# Editing a minibinder against an isochorismatase family protein

The target is an isochorismatase family protein from Bacteroidota, possibly one domain of it.

Target sequence: MHKSVAPTGPEKVITKNNPNSFRETELMDYLKENNISNLVITGMMTDVCVAATTRAAMDLGFENTIISDAVTTRNRELHGKSLPANRVTETYLAGLNVLGGLYSKVESTEDFLK

Starting binder: QNQAFIFGGDEEELEAVLAEDEEEEEDLSEDEREYRREARRIYRIYRLITKAKKPKAVLFLFFKQ

Predicted structure:
Amino acid sequence: MHKSVAPTGPEKVITKNNPNSFRETELMDYLKENNISNLVITGMMTDVCVAATTRAAMDLGFENTIISDAVTTRNRELHGKSLPANRVTETYLAGLNVLGGLYSKVESTEDFLK
Amino acid sequence: QNQAFIFGGDEEELEAVLAEDEEEEEDLSEDEREYRREARRIYRIYRLITKAKKPKAVLFLFFKQ
Repeated sequence: MHKSVAPTGPEKVITKNNPNSFRETELMDYLKENNISNLVITGMMTDVCVAATTRAAMDLGFENTIISDAVTTRNRELHGKSLPANRVTETYLAGLNVLGGLYSKVESTEDFLK
Repeated sequence: QNQAFIFGGDEEELEAVLAEDEEEEEDLSEDEREYRREARRIYRIYRLITKAKKPKAVLFLFFKQ
């Protein structure tokens, strides 16, 4: 279990220095080289990398699906108000799903795999 | 079969987080341990979804802090 969790399987590893995964990386080149126009998005943090990459991808012409139970974030605080991670995630996913899913569809793992 | 593992930060630190190294986690705050548990849980979901072999790219995004 311990060792089997390590990242040993991804076909492509891309490092980035910005929340937007397209900014100054080879991601766009990789996706175009492989004729990909539909992205399934998982990871963290919902309100940072997930949000930034999703919006950038739509602007670049990609169609997105975020897996709702495969994104998370940290607890936040702003102006003395504590914001639990699960509420931040719910809020950002709702915002990314507006406009009829223009930026992204949002599906559970279960629904996505049906 | 297209998938991309995308992360910002130290590759060695990310690998340690996903490997669940108990010794490295004993000095962390509870918030950081929870973050690491969530990262491992989500990574397993990413792996499950990539096996569905749909004509899509599955991304796993990670950014330290």

All structures and binding outcomes here are computed predictions, with no affinity measurements behind them.

## F5M and L48V

Q: What follows from F5M in the binder's first strand and L48V in its third helix?

A: Predicted affinity is about unchanged, so the starting design remains the parent. Met5 keeps the backbone hydrogen bonds to target Lys12 and Ile14, suggesting that pairing needs no ring here. The shorter Val48 hardly reaches target Leu113.

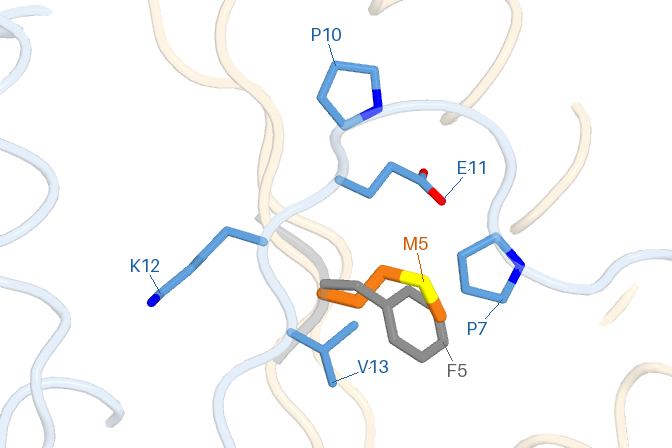
F5M near target Pro7, Lys12 and Val13, with the old side chain gray, the new one orange and target residues blue. Dashes in these pictures mark polar contacts in a single prediction; the text follows the consensus of the predictions, so the two can differ.

## E20D, K56I and F63M

Q: How do the loop edits E20D and K56I fare with F63M in the second strand?

A: The variant ranks level with the parent, which stays. Position 20 makes no lasting contact. Ile56 removes a positive charge near target Lys105 but loses target Asn38, while Met63 adds target Pro19 to its contacts.

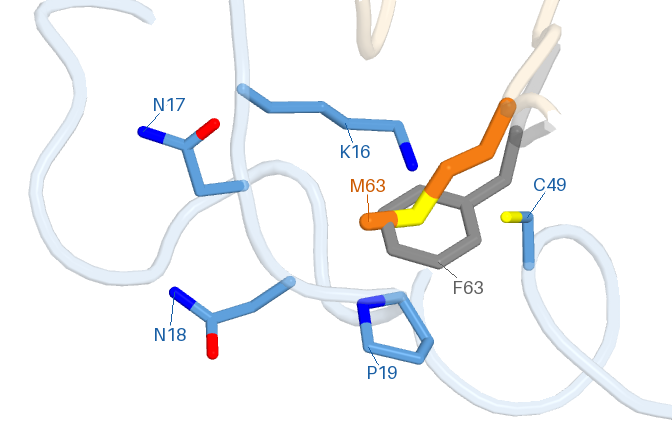
F63M beside target Asn17, Asn18, Pro19 and Cys49.

## Q3A, A4V and I6V

Q: What do Q3A, A4V and I6V do in the first strand?

A: They are expected to enhance affinity, and this variant becomes the parent. Val4 packs against target Lys12, Ile14 and Tyr30, where alanine made little contact. Ala3 gives up target Glu11 and Tyr30, and Val6 loses target Leu27. Valine's fuller packing and preference for strands may outweigh those losses, though no edit is isolated.

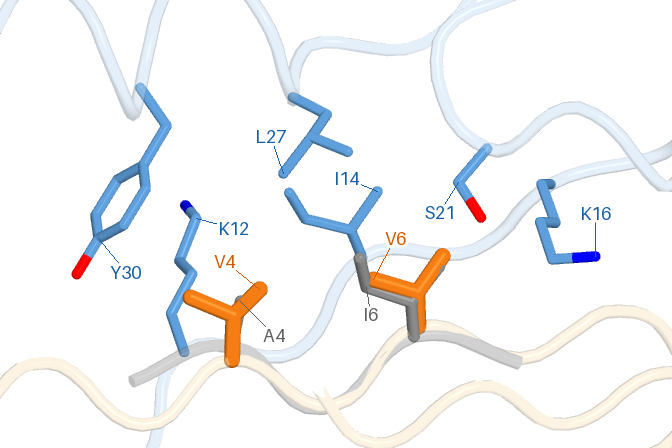
I6V and A4V among target Lys12, Ile14, Leu27 and Tyr30.

## L14I and E20G

Q: What about L14I in the first helix with E20G in a loop?

A: Predicted affinity holds steady, and the parent stays. Neither position has a firm target contact before or after, which probably explains the tolerance.

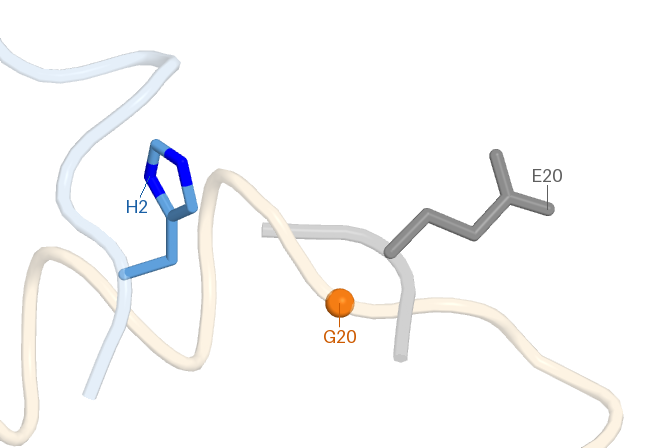
E20G near target His2.

## F5Y and Y35N

Q: How does F5Y in the first strand combine with Y35N in the third helix?

A: The variant is predicted to bind worse and is dropped. Tyr5 adds contact with target Val13. Asn35 hydrogen-bonds to target Arg74 but loses the ring's packing on Met45, Thr73 and Arg74, and binder Glu32 loses its salt bridge to Arg74. That patch may need a broad side chain.

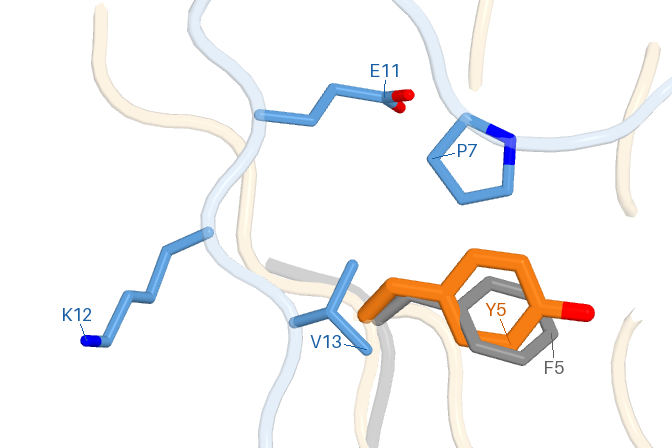
F5Y beside target Pro7 and Val13.

## G9E, E20T and A57I

Q: What happens with the loop edits G9E and E20T plus A57I in the second strand?

A: Predicted affinity falls, so the parent stays. Glu9 only grazes the target, and Thr20 has no stable contact. Ile57 keeps its backbone pairing and gains target Leu31, while binder Asn2 loses target Ile36. These contacts do not clearly explain the decline.

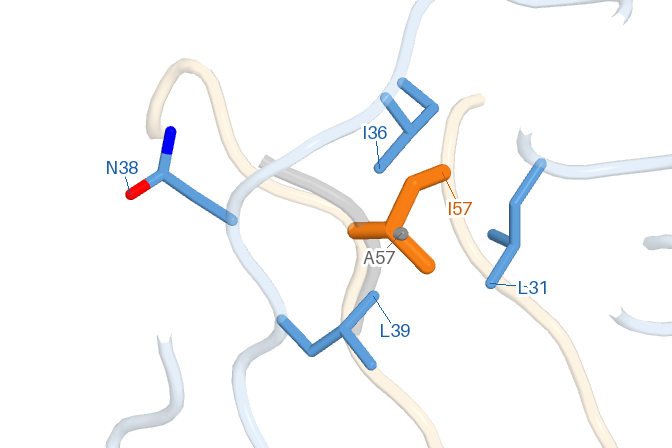
A57I near target Leu31 and Ile36.

## E38Y and L61I

Q: How do E38Y in the third helix and L61I in the second strand compare with the parent?

A: The pair ranks worse and is discarded. Tyr38 packs on target Thr72 as glutamate did. Ile61 keeps target Cys49 and Thr53 but loses Val50, and binder Arg41 loses its hydrogen bond to target Asp69. Isoleucine branches closer to the backbone and may fit this site less well.

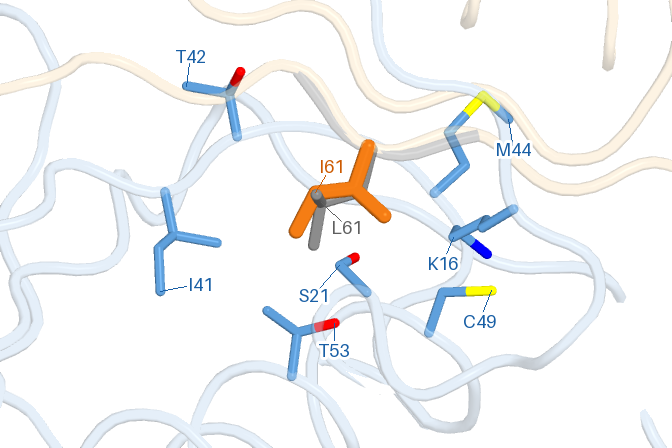
L61I near target Thr42, Met44, Cys49 and Thr53.

## I45F, L59R and L61I

Q: What results from I45F in the third helix with L59R and L61I in the second strand?

A: Predicted affinity falls sharply, and the parent stays. The binder adopts a different pose, its second strand leaving target Val40, Thr42 and Met44 to pair with Lys12, Ile14 and Lys16. Arg59 forms a salt bridge with target Glu11, and Phe45 adds target Thr42 and Ile67. Since the earlier L61I variant kept its pairing, a charge at hydrophobic position 59 is a plausible cause.

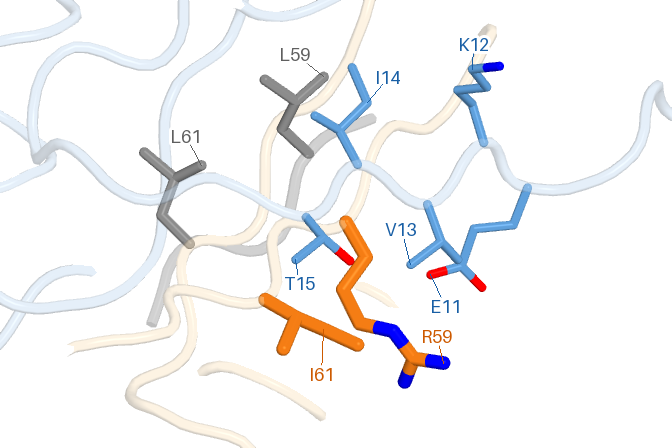
L61I and L59R near target Glu11 to Thr15, with the old binder laid onto the new pose.

## V4I, A39P and L61V

Q: What is the effect of the strand edits V4I and L61V with A39P in the third helix?

A: They are expected to reduce affinity and are not kept. The pose shifts: Ile4 now pairs with target Val40, and Val61 leaves target Cys49, Val50 and Thr53 for Ile14 and Lys16. Pro39 still touches target Met44, though proline can strain a helix. Any of these edits could contribute.

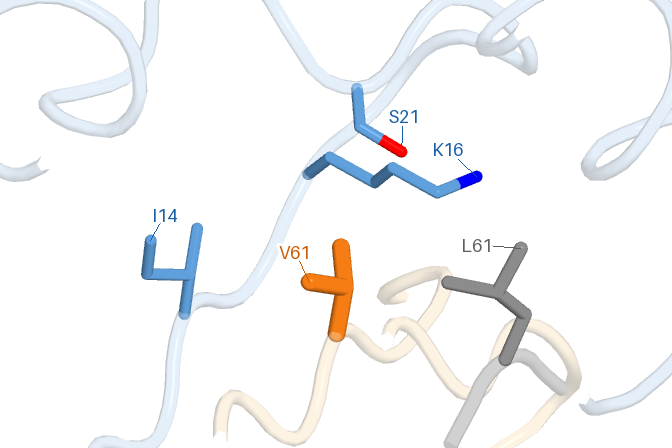
L61V near target Ile14 and Lys16, with the old binder laid onto the new pose.

## Y35K, K54Y and F63I

Q: How does the binder respond to Y35K in the third helix, K54Y in a loop and F63I in the second strand?

A: It is predicted to bind worse, so the parent stays. In a shifted pose, Lys35 retains only target Met44, Tyr54 lacks lysine's hydrogen bond to target Phe112, and Ile63 leaves target Asn17, Asn18 and Cys49. As with Y35N, the Glu32 bridge to target Arg74 disappears, suggesting that Tyr35 supports it.

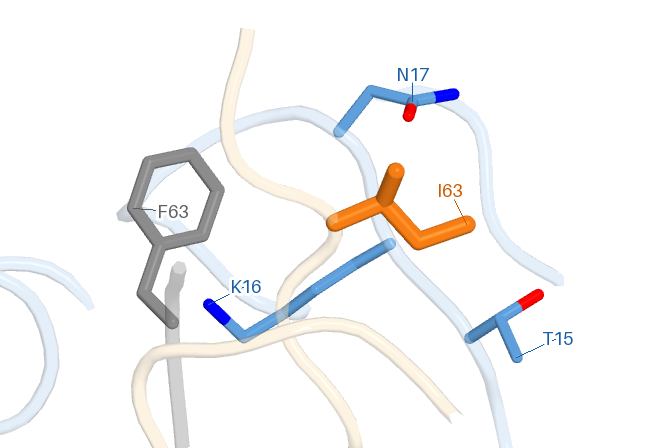
F63I near target Thr15 and Lys16, with the old binder laid onto the new pose.

## E32S, Y43V and I45K

Q: What do E32S, Y43V and I45K do in the third helix?

A: The ranking hardly moves, and the parent stays. Ser32 loses the salt bridge to target Arg74, but binder Asp31 forms one. Val43 loses a hydrogen bond to target Val5. Lys45 preserves packing on target Ala70 and Thr109 and bridges to Asp69, so gains may offset losses.

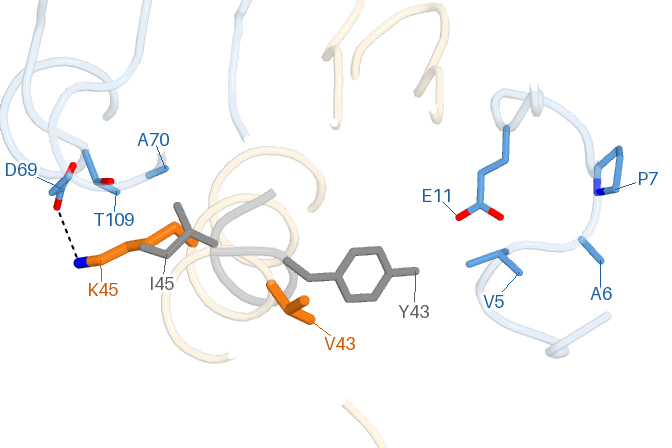
I45K and Y43V with target Val5, Asp69, Ala70 and Thr109.

## I42A and K56S

Q: How do I42A in the third helix and K56S in a loop fare?

A: Predicted affinity rises, making this variant the parent. Ala42 keeps only target Ala70, while binder Arg41 gains a salt bridge to target Asp69 and Tyr35 reaches target Thr72. Less bulk may let the helix settle differently. Ser56 keeps target Asn38 and removes the like charge near target Lys105, although the K56I variant did so without benefit.

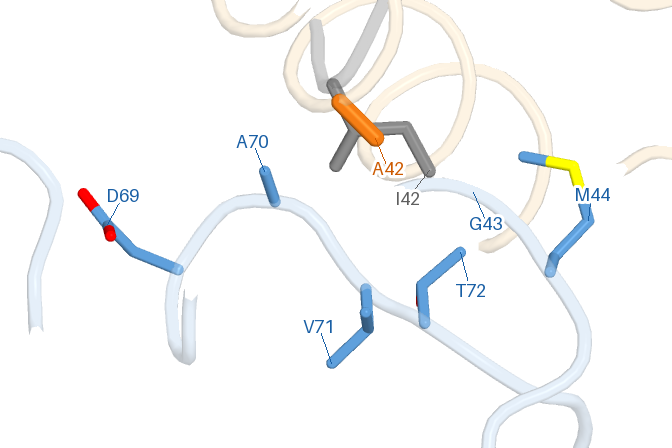
I42A near target Gly43, Met44, Ala70 and Thr72.

## N2Y, F7A and A57K

Q: What follows from N2Y and F7A in the first strand with A57K in the second?

A: The variant ranks worse and is set aside. The pose shifts, and Tyr2 takes over the pairing with target Asn38 and Val40 that Ala57 held. Lys57 moves to target Asn34, and Ala7 loses its pairing with target Ile14. Larger residues at 2 and 57 may compete for space near target Ile36.

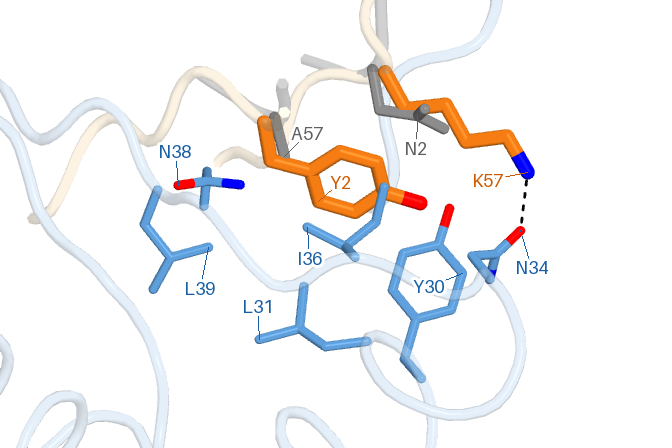
N2Y and A57K near target Tyr30, Asn34 and Ile36, with the old binder laid onto the new pose.

## F7K, I49L and K54I

Q: What about F7K in the first strand, I49L in the third helix and K54I in a loop?

A: Expected affinity is much the same, and the parent stays. Lys7 preserves backbone pairing with target Ile14 and Lys16. Leu49 adds target Leu113 as binder Leu48 loses it. Ile54 still packs on target Phe112, so lysine's hydrogen bond there seems dispensable.

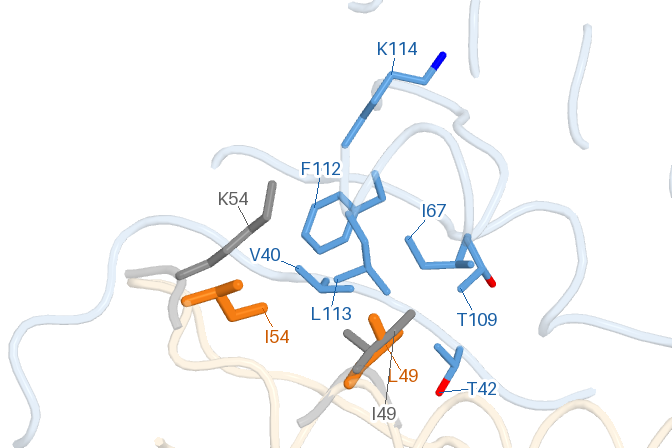
I49L and K54I near target Ile67, Phe112 and Leu113.

## F7D, I45D and R47Y

Q: How does F7D in the first strand combine with I45D and R47Y in the third helix?

A: These edits are expected to reduce affinity and are dropped. Asp7 keeps its pairing, and Tyr47 gains target Pro7. Asp45 places a negative charge beside target Asp69, whose salt bridge with binder Arg41 disappears. Repulsion is a likely contributor, given that Lys45 was tolerated.

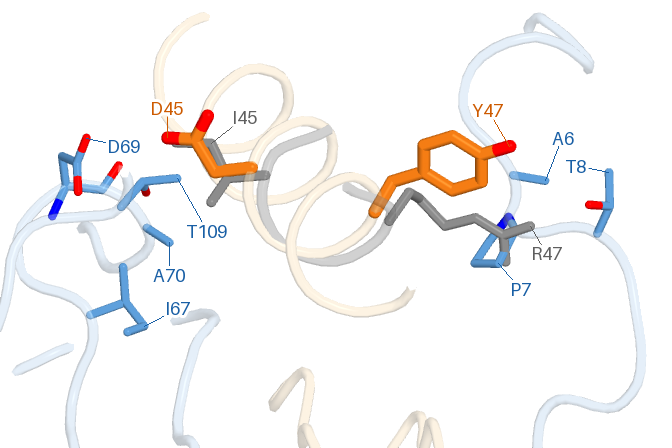
I45D and R47Y with target Pro7, Asp69, Ala70 and Thr109.

## V6H and I45V

Q: What happens with V6H in the first strand and I45V in the third helix?

A: The variant is predicted to bind far worse, so the parent stays. His6 touches target Ile14, Lys16 and Ser21 as valine did, while Val45 loses target Asp69. Binder Asn2 and Val4 also lose contacts. A polar ring may suit position 6 poorly, but the contacts do not explain so large a drop.

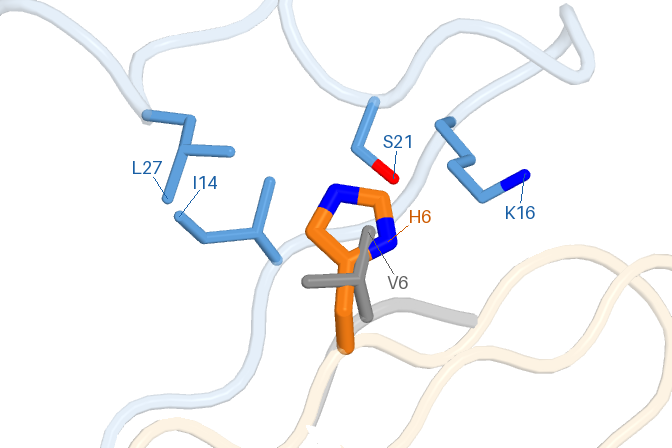
V6H among target Ile14, Lys16, Ser21 and Leu27.

## A42N and Y46K

Q: How do A42N and Y46K in the third helix compare with the parent?

A: Predicted affinity falls steeply, and neither edit is kept. Asn42 adds a hydrogen bond to target Thr72, and Lys46 replaces a hydrogen bond to target Glu11 with a salt bridge. However, the Arg41 bridge to target Asp69 and Tyr35 packing on target Thr72 are lost. The new polar contacts may not repay the cost of shedding water.

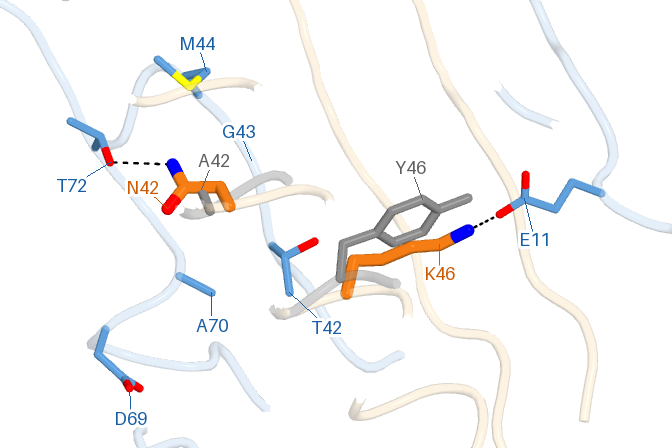
A42N and Y46K with target Glu11, Thr42, Ala70 and Thr72.

## The resulting design

The best design carries Q3A, A4V, I6V, I42A and K56S. It ranks far better than the start, with a confidently predicted interface.

Its sequence: QNAVFVFGGDEEELEAVLAEDEEEEEDLSEDEREYRREARRAYRIYRLITKAKKPSAVLFLFFKQ

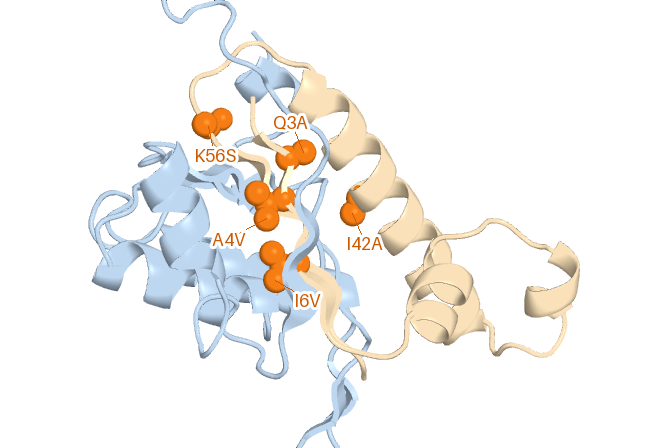
The whole final complex, with the target pale blue, the binder pale orange and side chains that differ from the start as orange spheres.

## What this target wants

The predictions favor two binder strands paired with the target's backbone: positions 3 to 7 along target Lys12 to Lys16, and 57 to 61 along target Asn38 to Met44. They favor valine at 4 and 6, alanine at 57, and leucine at 59 and 61, the latter against target Cys49, Val50 and Thr53. Positions 5 and 7 accept more variety.

In the third helix, they favor Tyr35 against target Met44 and Arg74, an acidic residue near Arg74, Arg41 opposite target Asp69, a small residue at 42 and a hydrophobic one at 49 against target Ile67 and Phe112.

They disfavor variants with a charge at 59, an acid at 45, histidine at 6, larger residues at 57, replacements for Tyr35 or Leu61, or Asn42 with Lys46. Because edits came in groups, these single-position preferences remain inferences.